# Mutating an antibody Fv against a cyanobacterial protein

The target is a putative transcriptional regulator from Cyanobacteriota.

Target sequence: MGSSSRITAGVKKTLSLKQPQVGYLIRELRQLAGLTQEQFALRLGVAYATINRWENARVQPSSLALQQIRAVIDELGESPSPQLREGSRNLLLSYLEIQD

Starting Fv, numbered sequentially along each chain: VH: EVQLVESGPALVKPTQTLTLTCSFSGFSLNTSRVWLSWIRQPPGKALEWLALIVYFDGEDYITYSSSLKTRLTISKDTSKSQVVLTMTNMDPVDTATYYCARMIKEYSTPAIYIDLWGRGTLVTVSS VL: QPVLTQPPSASGTPGQRVTISCSGSSSNFEFTDVSWYQQVPGTAPKLLIYGNNKRASGVPDRFSGSKSATSASLAISGLQSEDEADYYCAAIPSPATLIYVFGGGTKLTVL

Nothing here is measured: all structures and effects on binding are a model's predictions.

## CDR-H3 and CDR-L1

The first design carries heavy-chain Ser108Thr, in CDR-H3, where the serine only grazes target Leu17, Gln21 and Tyr95. Predicted binding is about the same, so the starting Fv remains the running best. Threonine brushes those residues and target Ser94, probably too lightly for its extra methyl group to matter.

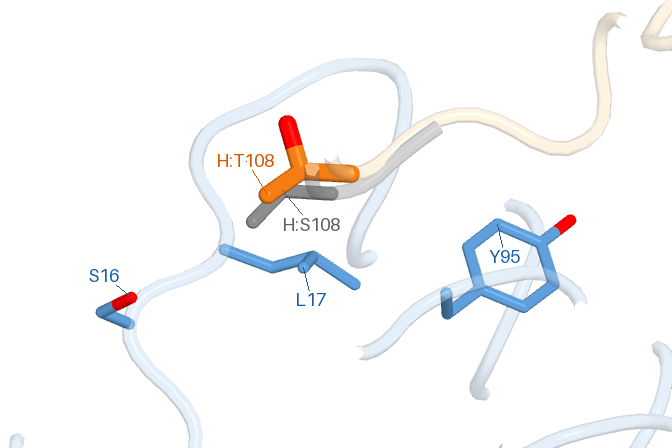
Heavy-chain Ser108Thr, with the old side chain in gray, the new one in orange, and target Ser16, Leu17 and Tyr95 in blue. These views use one predicted model apiece and draw its polar contacts as dashes; a bond that most other predictions lack is treated as absent in the text.

Light-chain Phe31Leu replaces a CDR-L1 ring that rests against target Tyr24. The design is level with the running best by the score and is set aside. Leucine touches target Tyr24, Arg27 and Glu28, so its wider contact may merely offset the loss of the ring.

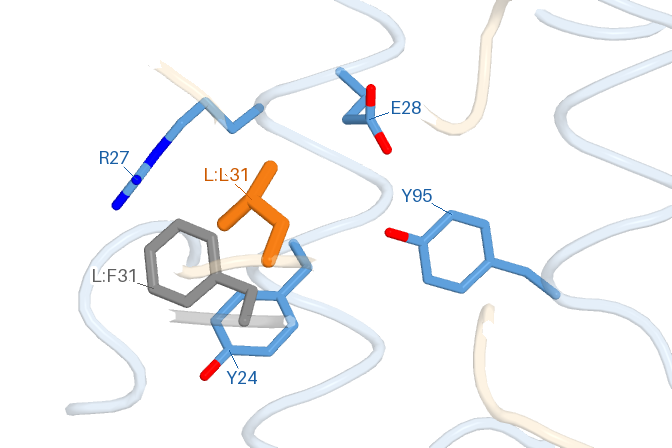
Light-chain Phe31Leu beside target Tyr24, Arg27, Glu28 and Tyr95.

Back in CDR-H3, heavy-chain Thr109Gln lengthens a residue lying against target Gln21. The prediction hardly moves, and threonine stays. Glutamine finds no stable partner, which suggests that the original contact contributes little.

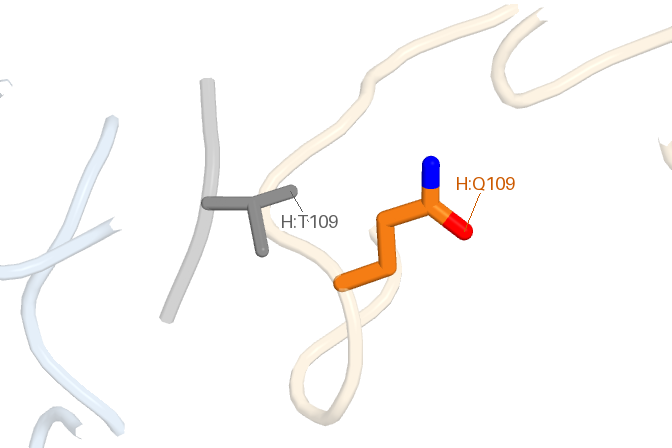
Heavy-chain Thr109Gln, with the old binder overlaid on the new pose and no target residue near enough to draw.

Light-chain Phe31Ile puts a different aliphatic residue in place of the ring beside target Tyr24. This design is predicted to bind better and becomes the running best. Isoleucine meets target Tyr24 and Glu28, while heavy-chain Ser32, Lys105 and Tyr107 gain contact with target Leu96. Leucine also reaches target Glu28, without benefit, so the advantage may lie in how isoleucine's β-branched shape seats the Fv.

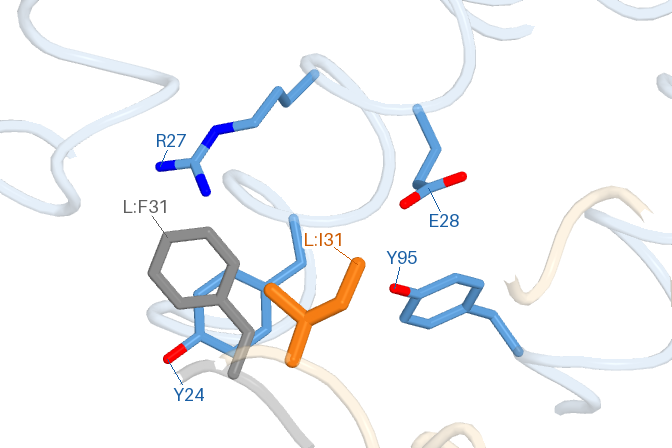
Light-chain Phe31Ile beside target Tyr24, Arg27, Glu28 and Tyr95.

## Around target Leu93

Heavy-chain Val54Tyr enlarges a CDR-H2 residue that sits against target Leu93. The result is inferior by the score, and valine is retained. Tyrosine keeps that contact and hydrogen-bonds to target Arg89 and Asn90, but heavy-chain Phe56 leaves target Leu92 and heavy-chain Lys105 loses its bond to the backbone of target Ser94. The bulky ring probably displaces its neighbors, at a cost the new bonds do not repay.

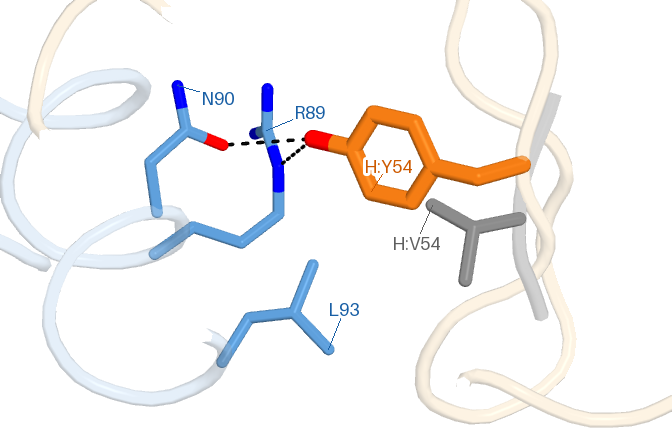
Heavy-chain Val54Tyr with target Arg89, Asn90 and Leu93.

In CDR-L3, light-chain Leu98Arg introduces a charge where leucine contacts target Asn90 and Leu93. The design is predicted to bind far worse and is dropped. Arginine still touches target Asn90 and hydrogen-bonds to target Ser94, but both it and heavy-chain Trp35 are out of contact with target Leu93. A charged group is costly to remove from water, and here it likely disrupts a hydrophobic cluster.

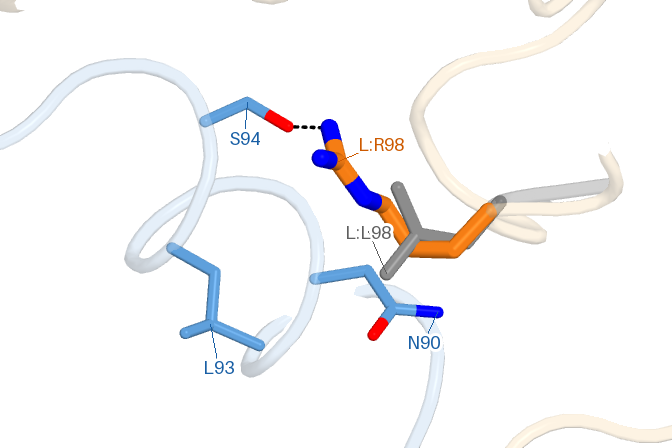
Light-chain Leu98Arg with target Asn90, Leu93 and Ser94.

## Facing target Glu28 and Arg89

Light-chain Pro95Ile changes a CDR-L3 proline that touches target Glu28 and hydrogen-bonds through its backbone to target Ser94. Superior by the score, this design takes over as the running best. Isoleucine nestles among target Glu28, Leu91, Ser94 and Tyr95. Its backbone now bonds to target Glu28, as does light-chain Ser94, while the heavy-chain contacts with target Leu96 disappear. The gain plausibly comes from filling the space between target helices, helped by the backbone NH that proline lacks.

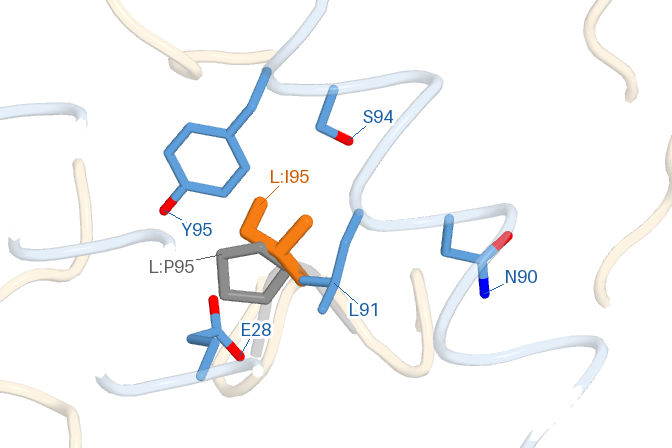
Light-chain Pro95Ile among target Glu28, Asn90, Leu91, Ser94 and Tyr95.

Heavy-chain Tyr61Asp places an acid in CDR-H2, where tyrosine leans on target Arg89. Predicted binding is essentially unchanged, and the mutation is not kept. Aspartate holds the contact and forms a salt bridge with that arginine, perhaps only replacing what the aromatic ring provides.

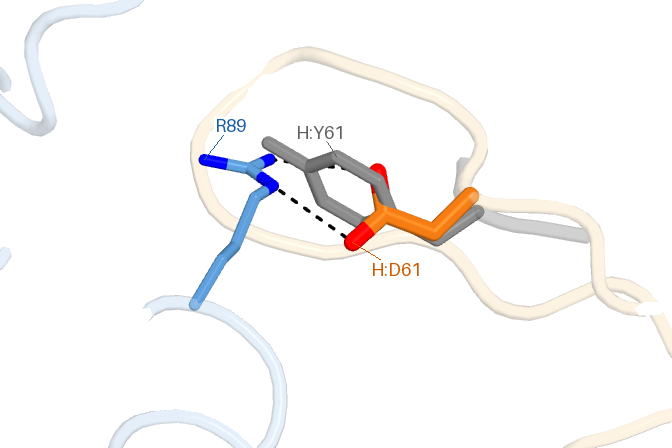
Heavy-chain Tyr61Asp next to target Arg89.

Light-chain Ser94Tyr replaces the CDR-L3 serine now hydrogen-bonded to target Glu28. By the score it is a near tie, so serine stays. Tyrosine only skims target Glu28 and Gln31, but light-chain Ala96 gains a backbone bond to target Glu28 and contact with target Gly87 and Leu91, which may compensate.

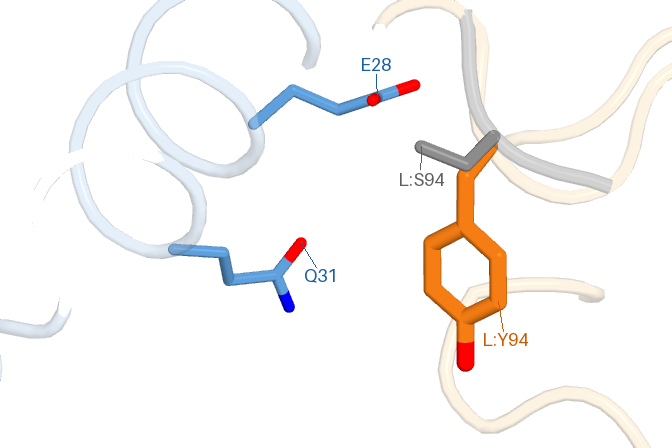
Light-chain Ser94Tyr near target Glu28 and Gln31.

Heavy-chain Tyr61Gln exchanges the ring against target Arg89 for a neutral amide. This design is predicted to bind about as well as the running best, which stands. Glutamine touches target Arg89 and hydrogen-bonds to it and to target Asn90. Such bonds compete with water, so their net value is probably small.

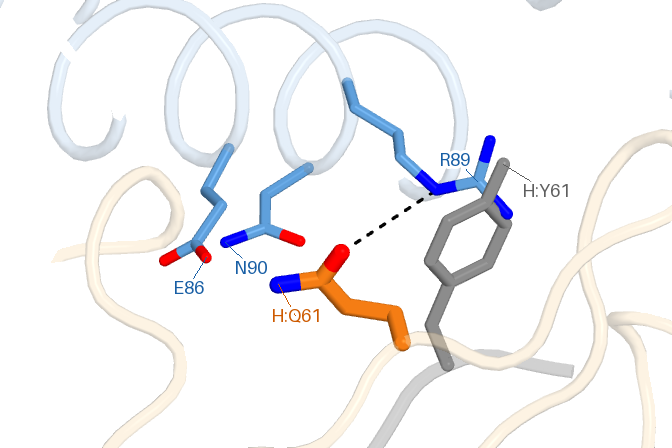
Heavy-chain Tyr61Gln with target Glu86, Arg89 and Asn90.

Light-chain Ile95Thr puts a smaller, polar residue where isoleucine contacts target Glu28, Leu91, Ser94 and Tyr95. Binding is predicted to be worse, and the mutation is discarded. Threonine keeps the backbone bond to target Glu28 and adds a side-chain bond, but loses target Leu91 and Tyr95. Light-chain Ser94 also gives up its bond to target Glu28. Nonpolar bulk appears to be worth more here than the added hydrogen bond.

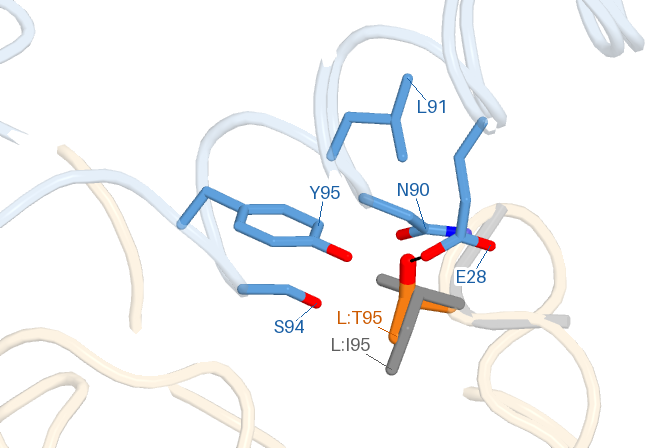
Light-chain Ile95Thr among target Glu28, Asn90, Leu91, Ser94 and Tyr95.

Light-chain Ile95Tyr brings an aromatic ring to that same site between the target helices. The design is superior by the score and is the new running best. Tyrosine retains the backbone bond and lies against target Glu28, Ser94 and Tyr95, while light-chain Ala96 takes over the contact with target Leu91. Heavy-chain Pro110 now reaches target Ser94, and light-chain Ile31 meets target Glu28. Taken with proline, threonine and isoleucine, this suggests that a larger side chain fills the site better.

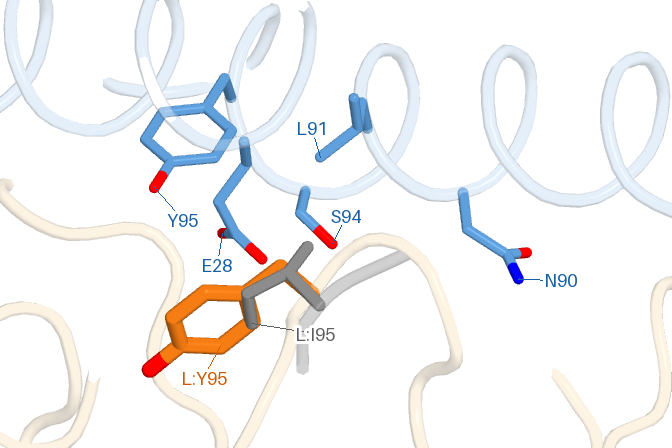
Light-chain Ile95Tyr among target Glu28, Asn90, Leu91, Ser94 and Tyr95.

## CDR-H2 and the surroundings of target Ser94

Heavy-chain Glu59Gln removes the charge from a CDR-H2 residue that has no lasting contact with the target. It makes no appreciable difference by the score and is left behind. Glutamine is equally unengaged, so the position probably lies outside the working interface.

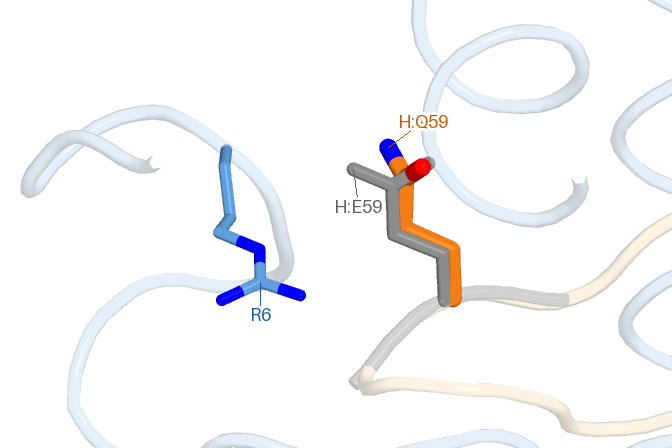
Heavy-chain Glu59Gln with target Arg6.

Light-chain Ser94Arg sets a positive charge where serine hydrogen-bonds to target Glu28. The design is predicted to bind worse, leaving the running best in place. Arginine forms a salt bridge with target Glu28 and a hydrogen bond with target Ser94, which heavy-chain Pro110 no longer touches. The contacts do not clearly explain the result, and size alone is an unlikely cause because tyrosine is tolerated here.

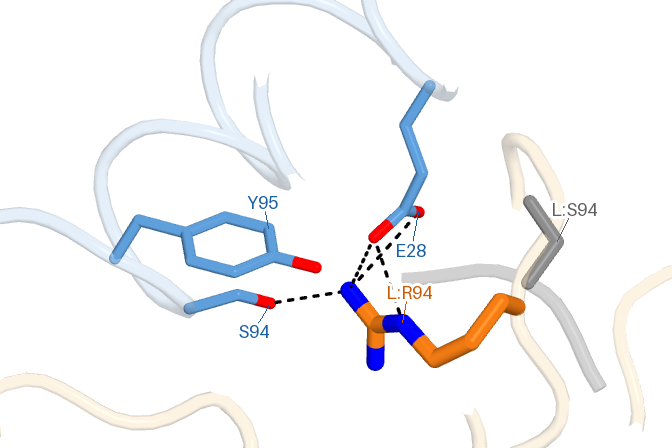
Light-chain Ser94Arg with target Glu28, Ser94 and Tyr95.

Heavy-chain Lys105Arg alters a CDR-H3 lysine that touches target Ser94 and hydrogen-bonds to its backbone. Predicted binding holds steady, and lysine is kept. Arginine bonds to the backbone of target Leu93, Ser94 and Leu96 and also reaches target Ile98. Either cation can probably satisfy the carbonyls exposed at this helix end.

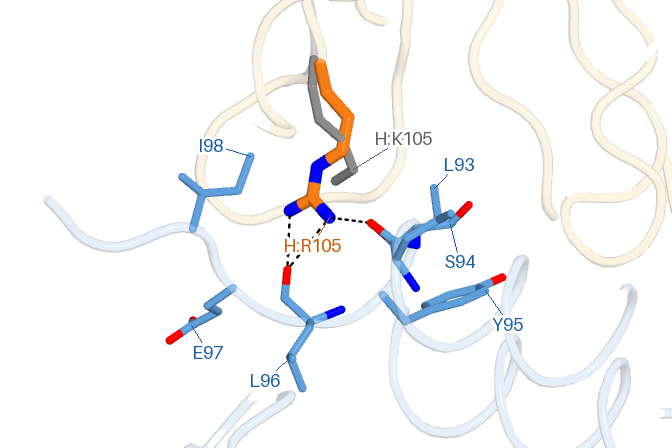
Heavy-chain Lys105Arg alongside target residues Leu93 through Ile98.

## The whole interface

The best design overall carries light-chain Phe31Ile + Pro95Tyr, the latter reached by way of isoleucine. It is predicted to bind far better than the starting Fv, and its interface is modelled with confidence.

Final sequence: VH: EVQLVESGPALVKPTQTLTLTCSFSGFSLNTSRVWLSWIRQPPGKALEWLALIVYFDGEDYITYSSSLKTRLTISKDTSKSQVVLTMTNMDPVDTATYYCARMIKEYSTPAIYIDLWGRGTLVTVSS VL: QPVLTQPPSASGTPGQRVTISCSGSSSNFEITDVSWYQQVPGTAPKLLIYGNNKRASGVPDRFSGSKSATSASLAISGLQSEDEADYYCAAIPSYATLIYVFGGGTKLTVL

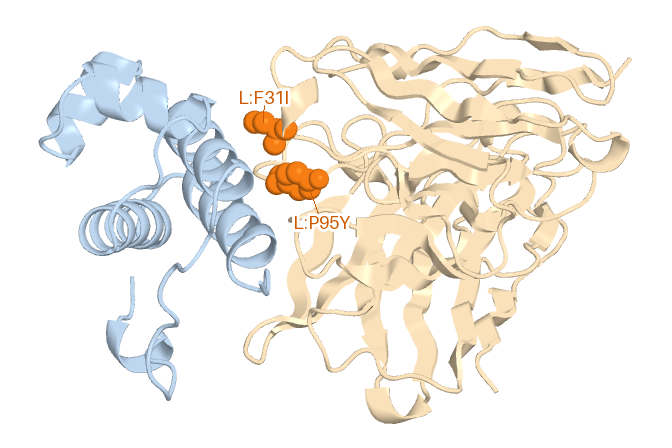
The final complex, with the target in pale blue, the Fv in pale orange, and light-chain Phe31Ile + Pro95Tyr as orange spheres.

The predictions favor a binder that fits closely against the target's helices. Light-chain position 95 does best with a large, mostly nonpolar side chain against target Glu28, Ser94 and Tyr95, with tyrosine ahead of isoleucine. Light-chain position 31, beside target Tyr24, favors isoleucine over phenylalanine or leucine.

They also favor keeping heavy-chain Trp35, Val54 and Phe56 as a hydrophobic cluster around target Leu93. Light-chain Leu98 is worth retaining nearby, although in the final model it contacts only target Asn90. Heavy-chain position 105 accepts lysine or arginine, and heavy-chain position 61 accepts tyrosine, aspartate or glutamine.

The predictions argue against tyrosine at heavy-chain position 54, threonine at light-chain position 95, and arginine at light-chain position 94 or, especially, 98. Each of these makes new hydrogen bonds yet is predicted to bind worse, so on this target polar contacts appear to be a poor trade for close packing.